# Shaping a minibinder for ribosomal protein bL25

The target is bL25, a protein of the large ribosomal subunit from Campylobacterales; the sequence used here may cover just one domain. The binding site spans strands, loops and helices, mixing hydrophobic side chains with lysines and exposed backbone.

Target sequence: MLEGQVRAKLSKSERKTLRKEGYLLANLYGHNVPNVYATFHTNDFIRFLKHKPTLDFQVKVGEKAYQVVVQNYQKDPVSNALMHVDLLVLNTGAVSKFHVPVKVHGTPVGLKNKGILMISKSRVQVACKPEDLISSFELDVSSLDVGDVILVRDLKVPASVKILENPNNAVVGVIKAK

The starting binder has 70 residues: MDEELFNELEFDFAFEFSPVTALYKIIQLVMEENGDPEVLKEMFDYVKENYDMDPEELEDYKEIKRAFMQ

The predicted pose of the binder on its target:
């Protein structure tokens, strides 16, 4: 379980100081949940995300535990440092929008024909209740040759999940390498 | 290793990618620049050292590595 601390609303200079000291600012929010201002150690947050098994995860902020997803984040445009995350607290029964990652399996036949796999969408936006949330779109690319593509319309979801992307958009494809 | 490429991948790997998906994204990014084999090697080693791979993922890793690390 990832641990964070409750924080007060901070001035601009206080936020800059905390980020310089290696802290990530966070905001927890959700249906029937008052906003919670939090901090996490930036490196601990990233390390935890690296090893979590599902899209959603549990955080302890103060004395309370929350089941959350990263709904939005902000990076510094110059340094690319992670500055802030918005954590949506999951609430059973409330439809929300989520960005579900694409995970590929296999090795395309097109690699033998000097192709490379292009990932055009690393995440796909869906609408569903948290209890119906899938952790990833699992795509087997082993049959793909140069020129082949998997489209959004080719993705399979339970009836309880609605894909919010253009069905004609490519998700992954194999193109010839230069 | 290019620090901009590393910083971009570190959070995205943590947030969005399996090890195999990360390898394909790395290849895409490196080949779009210049296809530097030393950069590819460093990124393959990074994924191997920092992610747990199940047997199927490890087999994919080996096949992908063989295709690009000749």
């Amino acid at each position: 379980m990832l641990e964070g601390q409750v924080r007060a609303k901070l001035s601009k200079s206080e936020r800059k100081t905390l980020r310089k000291e290696g802290y990530l600012l966070a905001n927890l929010y959700g249906h029937n949940v008052p906003n919670v201002y939090a901090t996490f150690h930036t490196n601990d947050f990233i390390r935890f995300l690296k090893h979590k098994p599902t899209l959603d995860f549990q955080v302890k902020v103060g004395e309370k535990a929350y089941q959350v997803v990263v709904q939005n984040y902000q990076k510094d445009p110059v340094s690319n440092a992670l500055m802030h995350v918005d954590l949506l607290v999951l609430n059973t029964g409330a439809v929300s929008k989520f960005h579900v990652p694409v995970k590929v399996h296999g090795t395309p036949v097109g690699l033998k024909n000097k192709g490379i796999l292009m990932i055009s969408k690393s995440r796909v936006q869906v609408a569903c209740k948290p209890e119906d949330l899938i952790s990833s779109f699992e795509l087997d690319v082993s049959s793909l040759d140069v020129g082949d593509v998997i489209l959004v319309r080719d993705l399979k979801v339970p009836a309880s999940v609605k894909i919010l992307e253009n069905p004609n958009n490519a998700v992954v494809g194999v193109i010839k390498a230069k | 290793m290019d620090e901009e490429l590393f910083n971009e991948l570190e959070f995205d790997f943590a947030f969005e990618f399996s090890p195999v998906t990360a390898l394909y994204k790395i290849i895409q990014l490196v080949m779009e620049e210049n296809g530097d084999p030393e950069v590819l090697k460093e990124m393959f080693d990074y994924v191997k050292e920092n992610y747990d791979m199940d047997p199927e993922e490890l087999e994919d890793y080996k096949e992908i590595k063989r295709a690009f690390m000749q």

All structures and binding effects described here are predictions, and experiments might tell a different story. Each candidate is made from, and compared with, the best design so far, called the parent.

## Along the target's strands

What does K25N/E32L/I64R do to the starting design? The binder's K25 and E32, in helix 2, only graze target I119 and M118 respectively, while I64, in helix 4, just reaches target T107.

The candidate is predicted to bind far more weakly and is dropped. It has no reliable placement on the target, so its contacts cannot be read. Arginine in place of isoleucine may disturb the binder's own packing, but the three mutations cannot be separated.

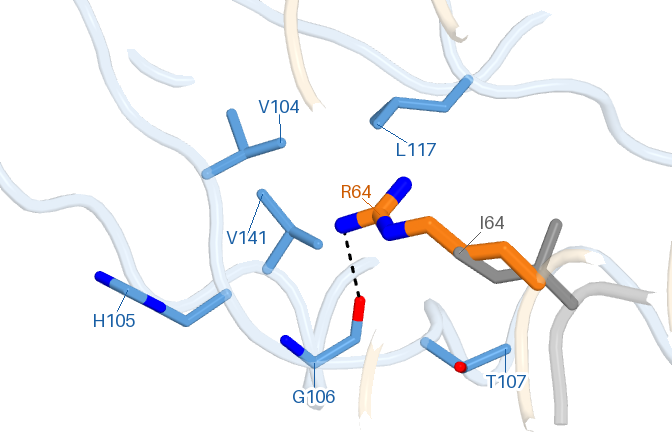
I64R near target G106, T107 and L117, with the old side chain gray, the new one orange and target residues blue. Dashes in these pictures mark polar contacts in a single prediction; the text follows the consensus of the predictions, so the two can differ.

Can methionine stand in for phenylalanine in F15M? In the parent, this helix 1 residue lies against target V70 and R123.

Predicted binding is much weaker, so F15 stays. The methionine still meets target V70 and touches Y73 instead of R123. A flexible chain probably fills this largely hydrophobic patch less well than a broad, rigid ring.

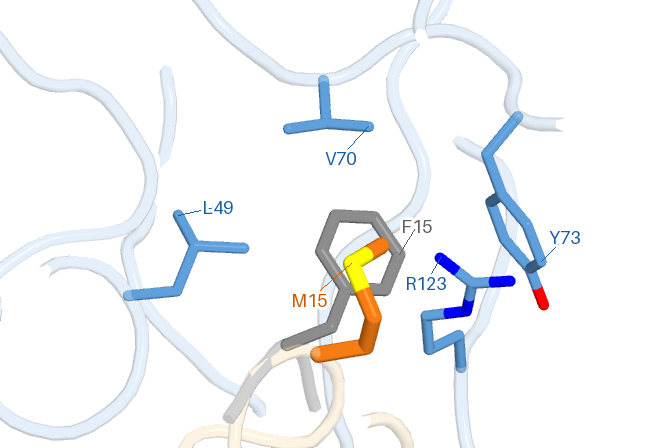
F15M among target L49, V70, Y73 and R123.

How does helix 2 respond to V20I/Q28Y? Binder V20 brushes target V104, and Q28 rests on target M118 while hydrogen bonding to the backbone of I119.

This pair is predicted to bind more tightly and becomes the parent. I20 remains a marginal contact, whereas Y28 lies across target I116 and M118. Elsewhere, binder E8 gains a salt bridge to target K75 and binder F13 meets target K50, while binder E16 loses its hydrogen bond to target S122. Covering hydrophobic side chains with a ring plausibly helps, though V20I may contribute too.

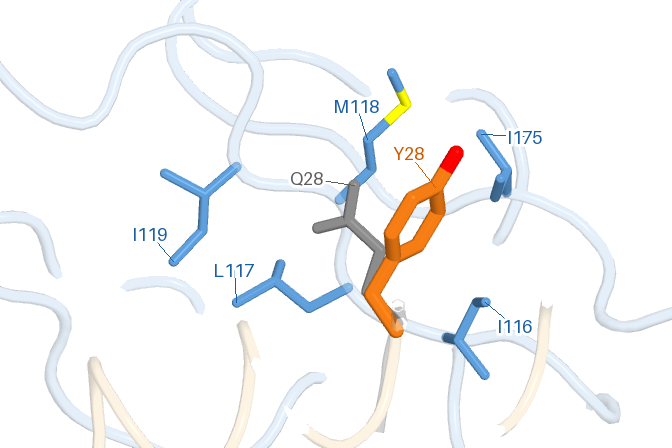
Q28Y beside target I116, M118 and I119.

What follows from Y28A/D60N/I64E? Binder Y28 covers target I116 and M118. In helix 4, D60 sits against target G106 and hydrogen bonds to its backbone, and I64 lightly touches target T107 and L111.

The prediction is for much weaker binding, with no dependable bound arrangement, and the parent is kept. Losing the ring, neutralizing the aspartate or putting a charge at a hydrophobic position could each be responsible.

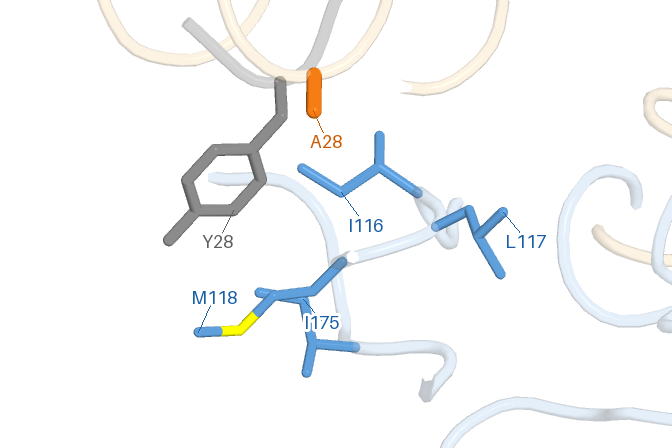
Y28A laid onto the parent's pose, near target I116, L117 and M118.

Does F17L matter in the loop after helix 1? The parent's F17 contacts target K52, L55 and P101.

Predicted binding is essentially unchanged, and the mutation is not carried forward. Leucine keeps target K52 and P101 but loses L55, and binder E56 gains a hydrogen bond to target H105. An aromatic ring seems optional here.

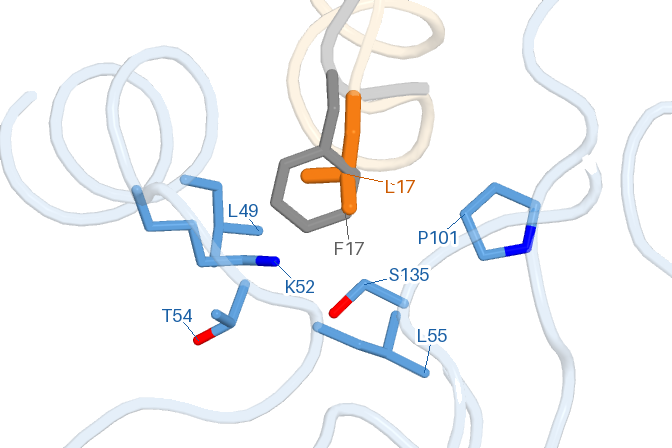
F17L near target K52, L55 and P101.

What about E32L/A67V? In the current parent, E32 forms a salt bridge with target K178, and A67, in helix 4, sits against target L111.

The candidate is predicted to bind far more weakly and is set aside. No trustworthy complex emerges. Leucine cannot make the salt bridge, and branched valine suits a helix less well than alanine and may crowd target L111; either change could matter.

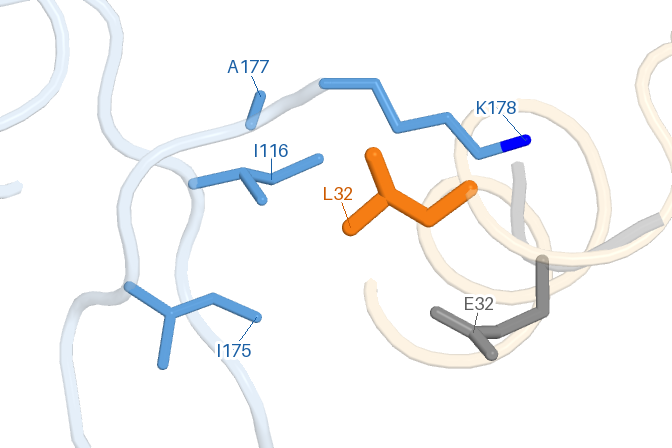
E32L near target I175, A177 and K178.

## The face of helix 1

What happens when E4R reverses a charge near the binder's N terminus? The glutamate rests against S79 in a target loop.

Tighter binding is predicted, and E4R joins the parent. Arginine keeps the contact with target S79, extends it to N80 and adds a backbone hydrogen bond with that residue. Binder N7 also reaches target N80, and binder F15 trades target R123 for L82. The longer side chain may help seat helix 1 against the loop.

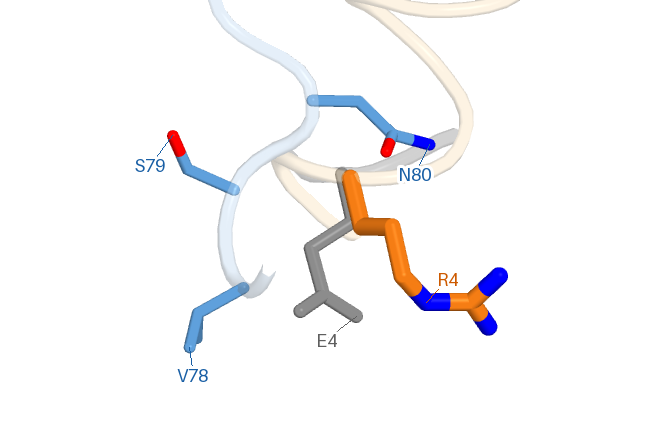
E4R beside target V78, S79 and N80.

How does a glutamate fare farther along the helix, in A14E? The parent's alanine lies against target I46.

This candidate is predicted to bind more weakly, so alanine stays. E14 touches target K50 instead of I46. Binder E16 gains a salt bridge to target R123, but binder R4 loses its hold on target S79 and N80. A larger, charged side chain at this hydrophobic spot may shift the helix, despite the nearby lysine.

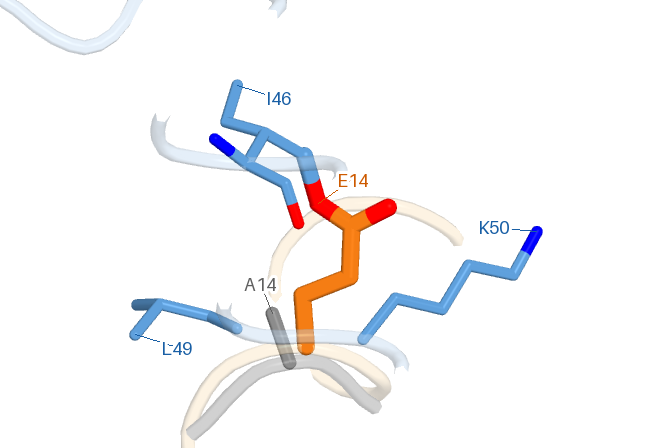
A14E facing target I46, L49 and K50.

What does E8V change? Binder E8 makes a salt bridge with K75 on a target strand.

Binding is predicted to be far weaker, and the parent stands. The candidate cannot be placed with confidence. Valine removes the charge pair and is a poorer helix former, so both the interface and the helix may suffer.

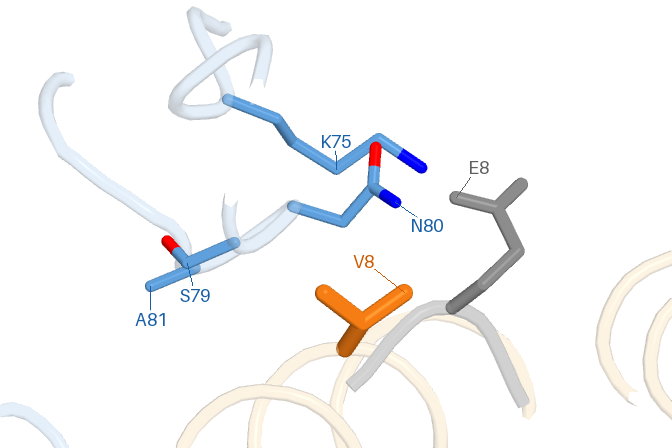
E8V near target K75, N80 and A81.

## The face of helix 2

Can one small polar residue replace another in T21D? Binder T21 leans on target V104 and hydrogen bonds to its backbone.

Here the swap is predicted to bind much more weakly, leaves the bound position uncertain and is discarded. Threonine offers a methyl group and a hydroxyl that can donate a hydrogen bond. Aspartate normally offers neither, and burying its charge against the strand is probably costly.

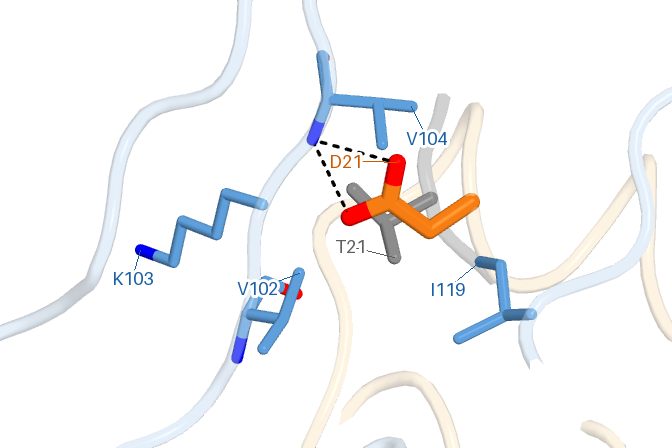
T21D beside target V102, K103 and V104.

How do the mutations in E16T/Y24H/E32M add up? Binder E16, at the end of helix 1, touches target P101. Binder Y24 contacts target V104, P108 and L117 and hydrogen bonds to the backbone of G106. In this parent, E32 has no lasting target contact.

Together they are predicted to bind more tightly, and all three pass into the parent. T16 skims target P101, V102 and K103, H24 keeps only target L117, and M32 grazes target I175. Binder D60 gains a hydrogen bond to target T107, while binder T21 stops packing against target V104. The smaller histidine might let helix 4 settle closer, but the contacts do not clearly explain the gain, and no mutation can take sole credit.

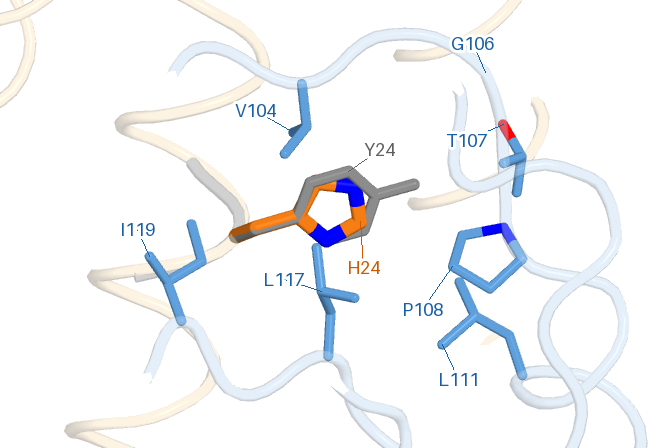
Y24H among target V104, G106, P108 and L117.

## Helices 1, 3 and 4

What does removing a methyl group do in A14G? The parent's A14 now nestles against target I46 and L49.

Weaker binding is predicted, and A14 is retained. Glycine makes only faint contact with target L49 and K50, and binder T21 loses its contact with target K103. Taken with A14E, this suggests that the spot suits a small hydrophobic side chain; glycine may also loosen the helix.

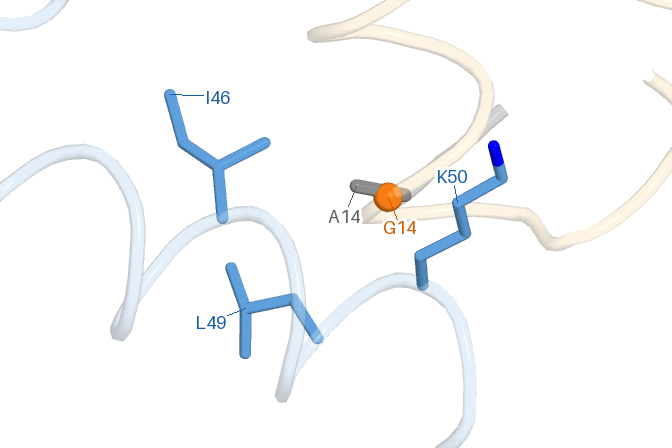
A14G opposite target I46, L49 and K50.

And what does enlarging an alanine do in A67L? Binder A67 rests against target L111.

The candidate is predicted to bind far more weakly and is not kept. Leucine still touches target L111, and binder M32, D60 and E63 gain packing against target A177, T107 and L111 respectively. However, binder R4 loses its hydrogen bond to target N80, and binder A14 and T21 part from target I46 and K103. The added bulk may tilt the binder away from its other contacts, and crowding would also fit the earlier candidate containing A67V.

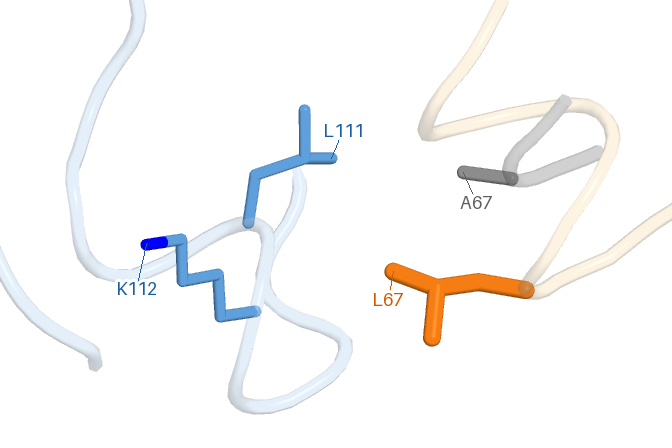
A67L near target L111 and K112, with the parent laid onto the new pose.

Where does N7S/E8K/S18E lead? Binder N7 hydrogen bonds to the backbone of target S79 and touches N80 and A81. Binder E8 pairs with target K75 and touches N80, and S18, in the binder's loop, lies against target K103.

Predicted binding falls sharply, no convincing complex forms, and the parent remains. Lysine at position 8 would face a like charge, in keeping with the apparent value of glutamate seen in E8V. The other two mutations may share the blame.

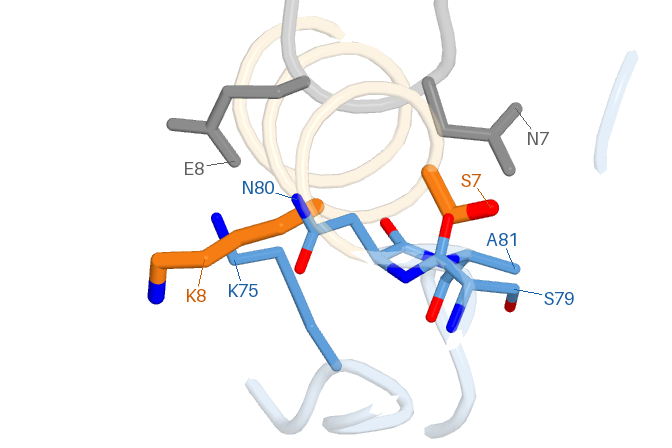
N7S and E8K laid onto the parent's pose, near target K75, S79, N80 and A81.

Does E42N make a difference? Binder E42, in helix 3, has no persistent contact with the target.

The candidate is predicted to bind about as tightly as the parent, which is kept. Asparagine likewise stays clear of the target, so this charge probably matters little.

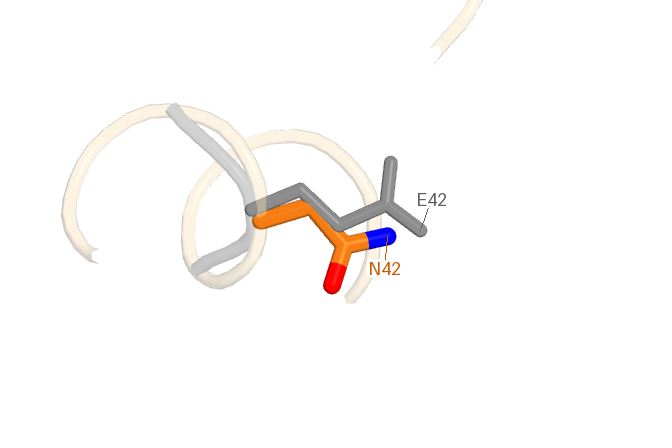
E42N, with no target residue close enough to be drawn.

What comes of F15P/E63D/A67P? Binder F15 now sits among target L49, V70, Y73 and L82, while binder E63 touches target T107 and binder A67 meets target L111.

Much weaker binding is predicted, with no credible placement, and the mutations are dropped. Proline lacks the backbone NH used in helical hydrogen bonds, so helices 1 and 4 may both distort. The lost ring and the shorter acid could add to the cost.

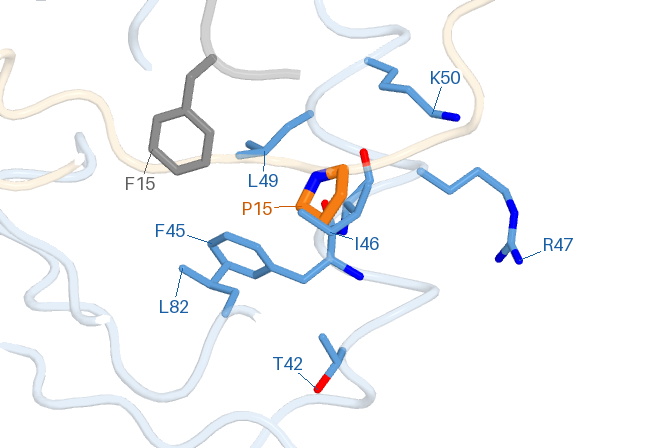
F15P laid onto the parent's pose, near target I46, L49, K50 and L82.

## The whole interface

The best design carries E4R/E16T/V20I/Y24H/Q28Y/E32M. It is predicted to bind far more tightly than the starting binder, and its interface is modelled with confidence.

Its sequence is: MDERLFNELEFDFAFTFSPITALHKIIYLVMMENGDPEVLKEMFDYVKENYDMDPEELEDYKEIKRAFMQ

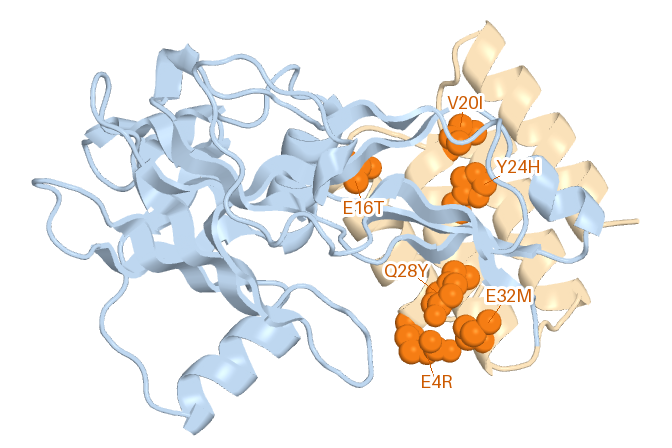
The final complex, with the target pale blue, the binder pale orange and side chains that differ from the start as orange spheres.

On helix 1, the predictions favor hydrophobic packing next to polar contacts. Binder F11 and F15 cover the target surface around Y73 and L82, and a small alanine at position 14 fits against target I46 and L49. Arginine at 4 and asparagine at 7 engage the target loop at S79 and N80, and glutamate at 8 pairs with target K75.

On helix 2, they favor threonine at 21 against the backbone of target V104. Histidine at 24 meets target L117, and tyrosine at 28 covers target I116 and M118, although neither is tested alone. On helix 4, binder D60 hydrogen bonds to target G106 and T107, while a compact A67 and its neighbor F68 sit against target L111.

The predictions argue against extra bulk at binder position 67, glutamate or glycine at 14, aspartate at 21, losing the acid at 8 or the ring at 15, and probably proline within the contacting helices. Positions 17 and 42 appear more forgiving.